# Designing a minibinder against RABL2B

The target is mammalian RABL2B (RAB, member of RAS oncogene family like 2B), a small GTPase. The site combines a helical stretch, rich in hydrophobic and acidic side chains, with a neighbouring patch of helices and loop.

Target sequence: MAEDRARPGELDQTKYDADDSVKIICLGDSAVGKSKLMERFLMDGFRPQQLSTYALTLYKHMATVDGKTVLVDFWDTAGQERFQSMHASYYHKAHACIMVFDVQRKVTYKNLHTWYTELREFRPEIPCIVVANKIDADIKVTQKSFNFARKFSLPLYFVSAADGTNVVKLFNDAIRLAVSYKQNSQDFMDEVLQELENFDLEQKAAGDPAPDREQRGAVEGPAPS

Starting binder: SLKEQTRRAMARVRSLKDIPRIGREMLAVLRNPENVSRREIREGLDELERLTRKSYRKFYRQQ

The two are predicted to dock like this:
Amino acid sequence: MAEDRARPGELDQTKYDADDSVKIICLGDSAVGKSKLMERFLMDGFRPQQLSTYALTLYKHMATVDGKTVLVDFWDTAGQERFQSMHASYYHKAHACIMVFDVQRKVTYKNLHTWYTELREFRPEIPCIVVANKIDADIKVTQKSFNFARKFSLPLYFVSAADGTNVVKLFNDAIRLAVSYKQNSQDFMDEVLQELENFDLEQKAAGDPAPDREQRGAVEGPAPS
Amino acid sequence: SLKEQTRRAMARVRSLKDIPRIGREMLAVLRNPENVSRREIREGLDELERLTRKSYRKFYRQQ
């Protein structure tokens, strides 16, 4: 490592020596409270990174799951409108999704199916949790049935970022689901994406001088196997 | 072509469970094709990715 990190910087390297890492993404209409939920969970000691160019906020959290340390990357976006698709990189290699609606605004619930369809196009098999936020405004919503979550067999959490109700449980459960998914999944989309990546890496390593079947671009793959 | 073989394979999908099953069959072909260029293999892989996403979107939208 660089000498400029040899003193206190040595501690920064252990910060990244987690036994595993997972990516958890948040979906939902703007102003449903996604960022507030994240900030409430991470209140003490969190230091978010914001990628202002794309209104993307990254939160890093170190968790413990079954005696192992896990670096958790939470991805959130501010102000994403339902009418705009997320960039594919938002979904890429995500291990779980938290999908949030606002119990006070029926349209945010109605939009869940559109969010879910987009999620499943990019990440067909990752766990997804449905979150009913802002229950502090009307606690009786916890007695209601939400057909979307039942239809897709998704867990449903009733939370309040404002008073913290169920926030820690939500995020800890999401982390456990993400770790379990990463460790146990045979996600076909990941297989395809890995094959494309391996193909591109072999192409760089081979540097093949382009026989007539390979043509321009110096593209070289292995014989299919 | 491998692109067209991928299209024919994925056209057999009738349910969510079919997508990974049929997709893996096609992926195995793409790993071991006979007498094809790297370009054709890449086009087949790209098409498999595209049709896999399209199929998942179709079945989840219809639910």
């Amino acid at each position: 490592m660089a000498e400029d990190r040899a003193r206190p910087g040595e501690l920064d390297q252990t910060k990244y020596d987690a036994d595993d890492s997972v990516k958890i993404i948040c979906l939902g209409d703007s102003a449903v409270g996604k960022s507030k939920l994240m900030e409430r969970f991470l209140m003490d000691g969190f230091r978010p990174q914001q990628l202002s160019t794309y209104a993307l906020t990254l939160y890093k959290h170190m968790a413990t799951v079954d005696g192992k340390t896990v670096l958790v990357d939470f991805w959130d976006t501010a102000g994403q409108e339902r009418f705009q698709s997320m960039h594919a990189s938002y979904y890429h290699k995500a291990h779980a999704c938290i999908m949030v609606f606002d119990v006070q605004r029926k349209v945010t619930y109605k939009n869940l199916h559109t969010w879910y369809t987009e999620l499943r196009e990019f990440r067909p098999e990752i766990p997804c949790i449905v979150v009913a936020n802002k229950i502090d405004a009307d606690i009786k919503v916890t007695q209601k049935s939400f057909n979307f979550a039942r239809k897709f067999s998704l867990p449903l959490y009733f939370v309040s970022a404002a008073d913290g109700t169920n926030v820690v449980k939500l995020f800890n459960d999401a982390i456990r689901l993400a770790v379990s998914y990463k460790q146990n999944s045979q996600d076909f989309m990941d297989e395809v994406l890995q094959e494309l990546e391996n193909f591109d890496l072999e192409q760089k390593a081979a540097g093949d001088p382009a026989p007539d079947r390979e043509q321009r671009g110096a593209v070289e793959g292995p014989a299919p196997s | 072509s491998l692109k067209e073989q991928t299209r024919r394979a994925m056209a057999r999908v009738r349910s969510l469970k079919d997508i990974p099953r049929i997709g893996r069959e096609m992926l195995a072909v793409l790993r071991n094709p006979e007498n094809v260029s790297r370009r054709e293999i890449r086009e087949g892989l790209d098409e498999l990715e595209r049709l896999t996403r399209k199929s998942y979107r179709k079945f989840y939208r219809q639910q």

All structures and binding changes here are computed, not measured. Each variant is made from the current lead, initially the starting binder, and compared with it. Binder residues run from 1 to 63, and every residue discussed above 100 is the target's.

## The central helix contact and its flanks

Q: Is it true that L45F+D46E would leave binding to the target unaffected?

A: No, predicted binding rises, and this variant becomes the current lead. Phe45, on binder helix 3, meets the same target residues as Leu45 (Glu195, Leu196 and Phe199), and its larger ring may cover them better. Position 46 only grazes Leu196 either way. The binder's Arg31 also gains a salt bridge to Glu191. Neither substitution is tested alone.

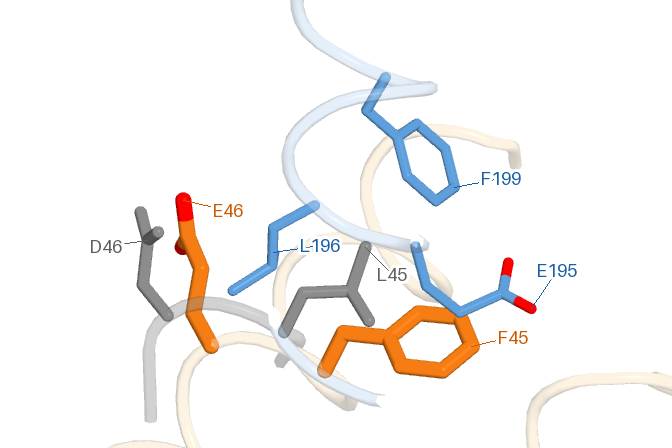
L45F+D46E beside target Glu195, Leu196 and Phe199, with old side chains gray, new ones orange and target residues blue. These views use one predicted model apiece and draw its polar contacts as dashes; a bond that most other predictions lack is treated as absent in the text.

Q: Say whether F45M+E49H raises binding.

A: It doesn't; it sharply lowers predicted binding. Met45 loses the ring's contact with Glu195, while position 49 trades Leu196 for Met189 and Val192. The binder shifts, breaking its Arg38 salt bridge to Glu202. Flexible methionine may anchor it less well.

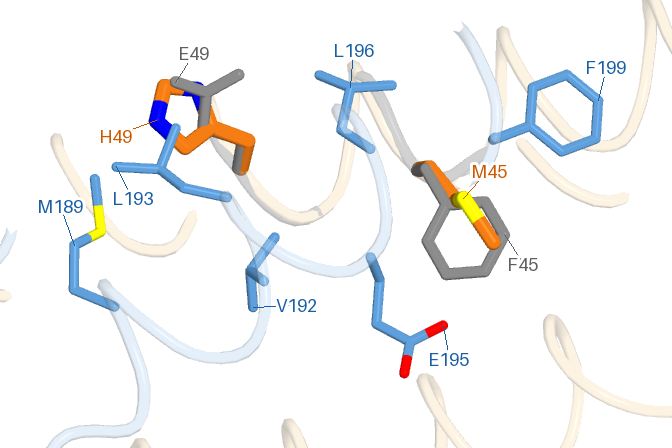
F45M+E49H near target Met189, Val192, Leu193, Glu195, Leu196 and Phe199, with the old binder laid onto the new pose.

Q: How does F45R+E46D+Y60K look for binding?

A: Very poor; predicted binding deteriorates, and no reliable pose emerges. In the lead, Phe45 covers Leu196 and Phe199, and Tyr60, late in helix 3, rests against Tyr116, Thr117, Arg120 and Phe152. Positive charges plausibly suit neither spot. Position 46 had little contact to lose.

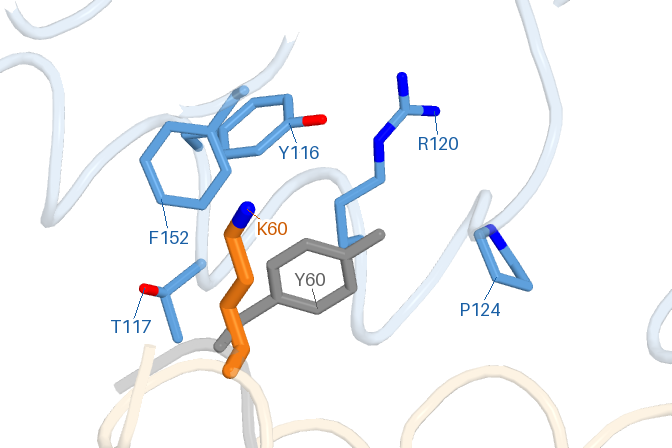
Y60K laid onto the earlier pose, near target Tyr116, Thr117, Arg120, Pro124 and Phe152.

Q: Is the F45L+Y60R variant a poorer binder than the current lead?

A: Yes, a much poorer one in the model. Leu45 keeps the same neighbours with a smaller side chain. Arg60 hydrogen-bonds to the Pro124 backbone, but gives up Tyr116, Thr117, Phe152 and a backbone hydrogen bond to His113. It also lies near the target's Arg120, which probably repels it.

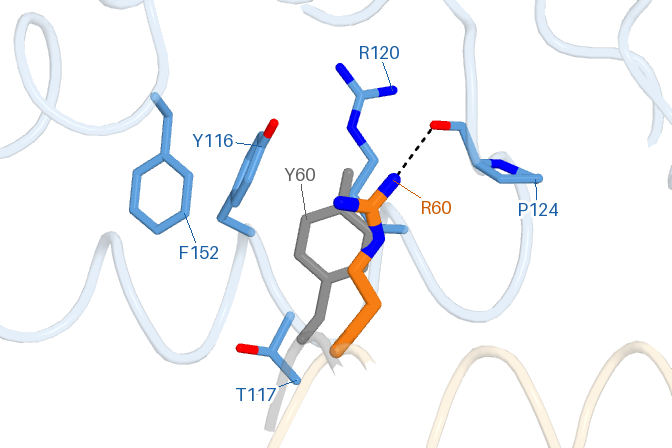
Y60R near target Tyr116, Thr117, Arg120, Pro124 and Phe152.

## Along binder helix 3

Q: Estimate whether R38V+R53K+Y56F improves, impairs, or maintains binding.

A: It likely impairs it severely; the model cannot place the binder with confidence. Val38 cannot form arginine's salt bridge to Glu202. Lys53 may not reproduce arginine's fit against Glu121, Phe122 and Met189, and Phe56 removes a hydroxyl from the ring touching Pro124. Their separate effects are unknown.

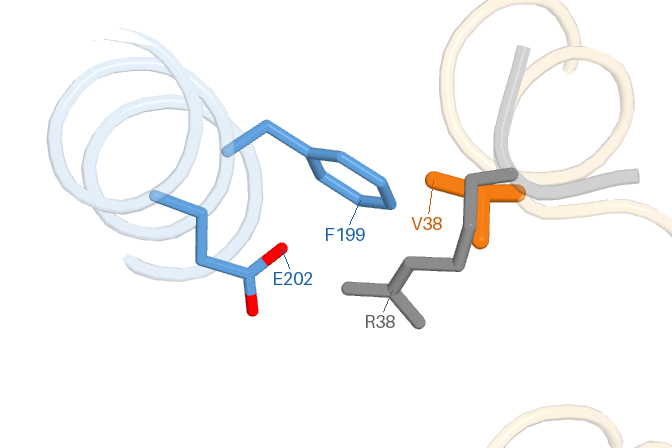
R38V laid onto the earlier pose, near target Phe199 and Glu202.

Q: Is it true that R42Y+E49H+Q63N would leave binding unaffected?

A: No, computed binding rises, and all three substitutions enter the current lead. Tyr42 gives up a salt bridge to Asp200 and a hydrogen bond to Gln203, but covers Leu196 as well as Phe199. His49 adds Val192 and Arg216 to its contacts with Leu193 and Leu196. Terminal Asn63 loses Phe152 but keeps a backbone hydrogen bond to Lys151. Rings replacing charges on a hydrophobic surface may explain the gain, though His49 did not ensure one alongside Met45.

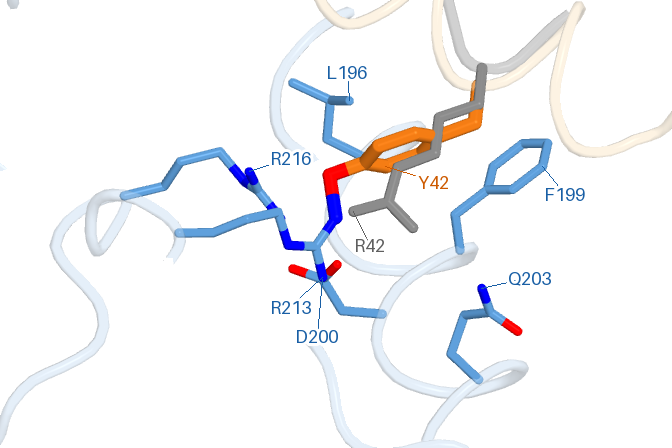
R42Y near target Leu196, Phe199, Asp200, Gln203, Arg213 and Arg216.

Q: Say whether Y42R+Y60W raises binding.

A: It doesn't; predicted binding falls steeply. Arg42 recovers its polar partners but loses Leu196. Trp60 leaves the tyrosine's site for Glu125, Ile126 and Pro127, perhaps because it is too bulky. The binder shifts, and its Arg53 loses Glu121 and Phe122.

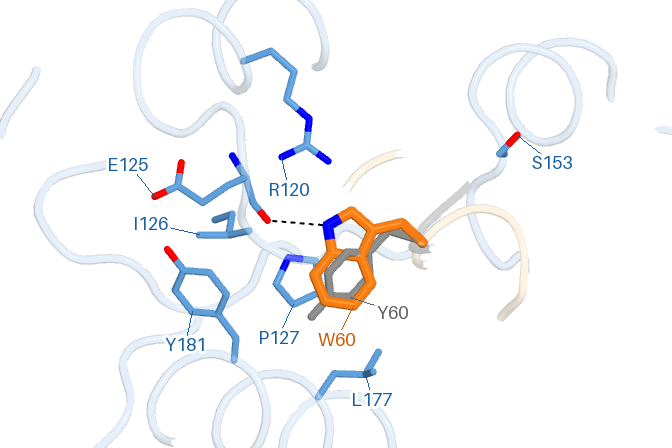
Y60W near target Arg120, Glu125, Ile126, Pro127, Ser153, Leu177 and Tyr181, with the old binder laid onto the new pose.

## Binder helix 2 and the start of helix 3

Q: How does L27A+R38Y+R61G look for binding?

A: Very poor; modelled binding deteriorates, leaving no dependable pose. Ala27, on helix 2, is probably too short to reach Phe188 and Glu191 as leucine does. Tyr38 removes the charge paired with Glu202. Arg61 only brushes His113 and Thr117, but glycine there could loosen the helix.

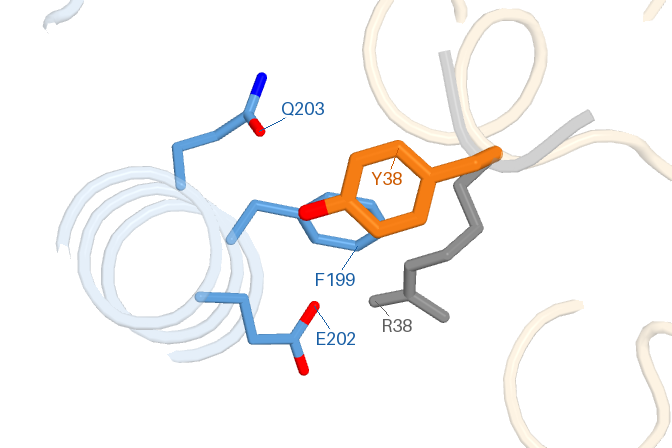
R38Y laid onto the earlier pose, near target Phe199, Glu202 and Gln203.

Q: Is the R24E+R38D+I41M variant a poorer binder than the current lead?

A: Yes, it is predicted to be far poorer, with no trustworthy pose. The lead's Arg24 pairs with Glu191 and its Arg38 with Glu202, so reversing both charges probably turns attraction into repulsion. Met41 also replaces an isoleucine resting on Phe199.

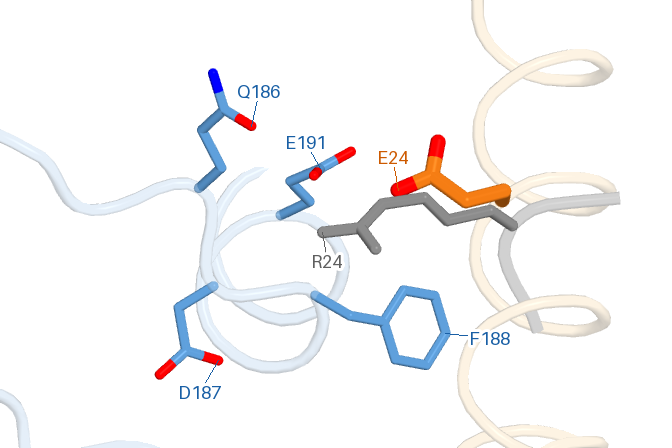
R24E laid onto the earlier pose, near target Gln186, Asp187, Phe188 and Glu191.

## The target's Glu121 patch and its surroundings

Q: Estimate whether R38T+R53K+Y56W improves, impairs, or maintains binding.

A: It likely impairs it greatly, and the predicted placement is uncertain. Thr38 cannot form a salt bridge to Glu202, and Trp56 may crowd Pro124 and Met189, where tyrosine sits. Lys53 retains the charge that faces Glu121 but lacks arginine's broad, flat tip.

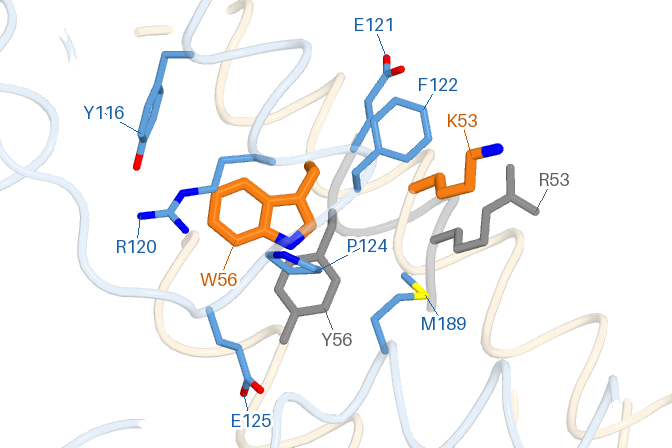
Y56W+R53K near target Tyr116, Arg120, Glu121, Phe122, Pro124, Glu125 and Met189.

Q: Is it true that P33A+H49E+Y60K would leave binding unaffected?

A: No, predicted binding drops heavily, and no convincing pose remains. Pro33, in a binder loop, has no steady target contact. Glu49 returns a charge to the Val192, Leu193 and Leu196 surface, though earlier leads tolerate it. That makes Lys60, replacing the ring beside Arg120, the stronger suspect.

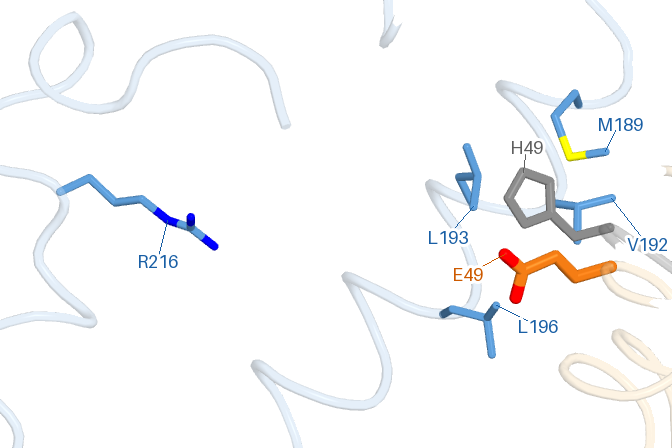
H49E near target Met189, Val192, Leu193, Leu196 and Arg216.

Q: Say whether R38M+R53L raises binding.

A: It doesn't; computed binding is much lower. Met38 keeps Phe199 but loses Glu202, while Leu53 exchanges Glu121 and Phe122 for Met189. The binder's Arg57 also loses its salt bridge to Glu121, although Arg61 gains one, and Tyr60 loses its hydrogen bond to His113. Hydrophobic contact seems a poor substitute for these charge pairs.

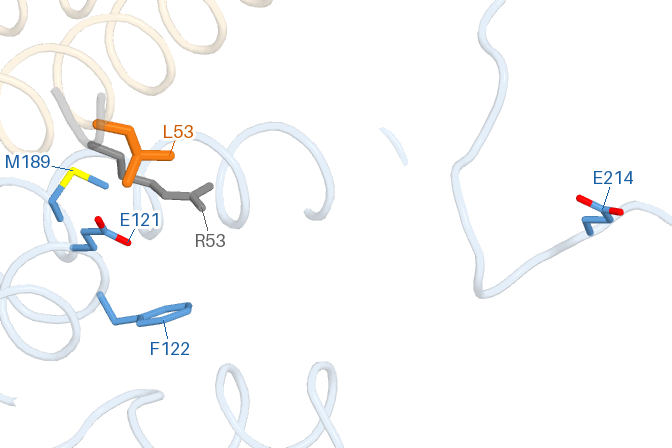
R53L near target Glu121, Phe122, Met189 and Glu214.

## Across the binding face

Q: How does E46D+Y60H look for binding?

A: Poor; predicted binding deteriorates, though less than with the other position 60 variants so far. Position 46 still just skims Leu196. His60 preserves the backbone hydrogen bond to His113 and contacts with Tyr116, Thr117 and Arg120, but loses Phe152. The smaller ring appears to fill the site only partly.

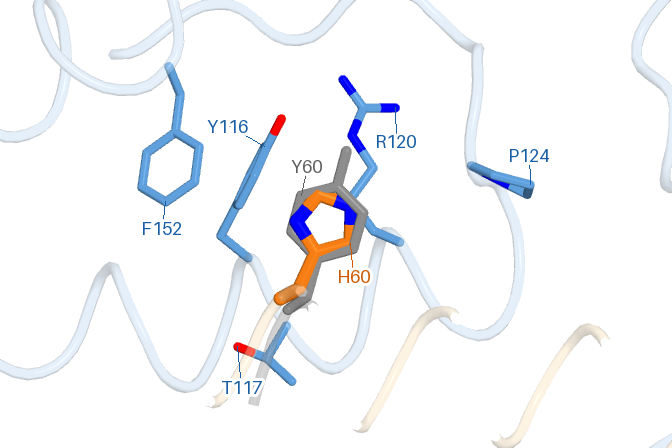
Y60H near target Tyr116, Thr117, Arg120, Pro124 and Phe152.

Q: Is the F45R+Y60K variant a poorer binder than the current lead?

A: Yes, far poorer by prediction, with no credible pose. Charges again replace the rings facing Leu196 and Phe199 at one spot and Tyr116 and Phe152 at the other. Glu46 stays this time, suggesting that E46D was not needed for the earlier loss with this pair.

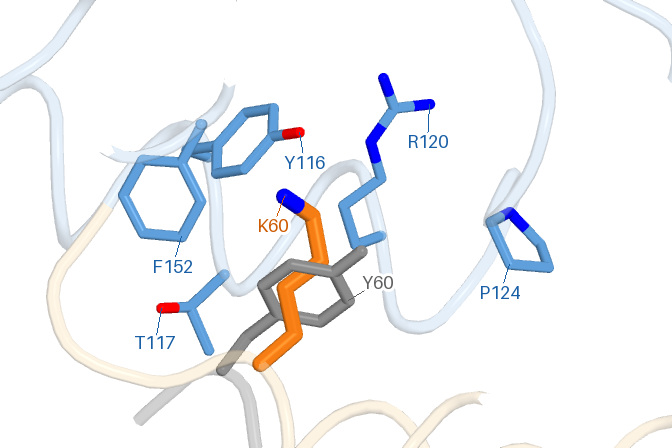
Y60K laid onto the earlier pose, beside target Tyr116, Thr117, Arg120, Pro124 and Phe152.

Q: Estimate whether R31K+L48V+R53H improves, impairs, or maintains binding.

A: It likely impairs it badly; the model settles on no clear pose. Lys31 may not span Glu191 and Glu195 as arginine does. Val48 has less reach than leucine toward Phe188 and Val192, and His53, shorter and mostly neutral, probably cannot keep the Glu121 salt bridge.

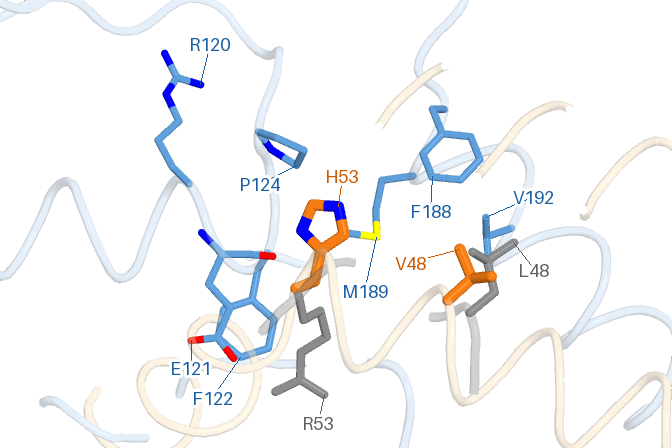
R53H+L48V laid onto the earlier pose, near target Arg120, Glu121, Phe122, Pro124, Phe188, Met189 and Val192.

## What the target wants

The best design carries R42Y+L45F+D46E+E49H+Q63N. It has a confidently modelled interface and is predicted to bind better than the start.

Final binder: SLKEQTRRAMARVRSLKDIPRIGREMLAVLRNPENVSRREIYEGFEELHRLTRKSYRKFYRQN

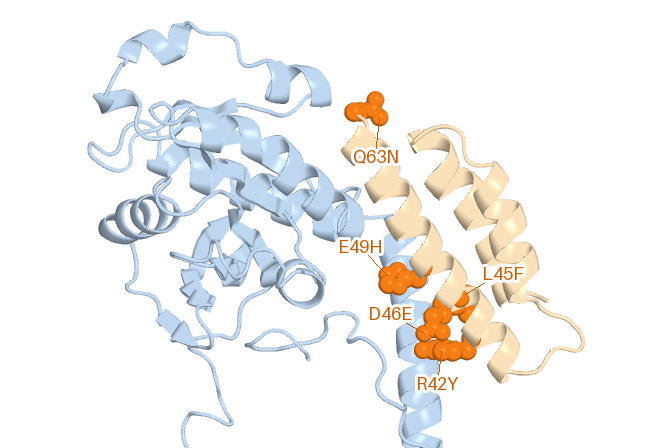
The final complex, with the target pale blue, the binder pale orange and side chains that differ from the start as orange spheres.

Because substitutions come in groups, preferences at single positions are inferences. The predictions favor rings at binder positions 42, 45 and 49 (Tyr, Phe and His) over the target's hydrophobic stripe of Val192, Leu193, Leu196 and Phe199. Leu27, Ile41 and Leu48 extend this packing, with the leucines reaching Phe188.

Around that core, they favor arginines facing target glutamates: Arg24 and Arg31 at Glu191 and Glu195, Arg38 at Glu202, and Arg53 and Arg57 at Glu121. Farther along, they favor Tyr56 against Pro124 and Tyr60 against Tyr116, Arg120 and Phe152.

They weigh against positive charge at 45 or 60, a smaller or larger ring at 60, and removing or reversing the charges at 24, 38 and 53. Not every salt bridge needs keeping, however: the one at 42 is lost in a variant with better predicted binding.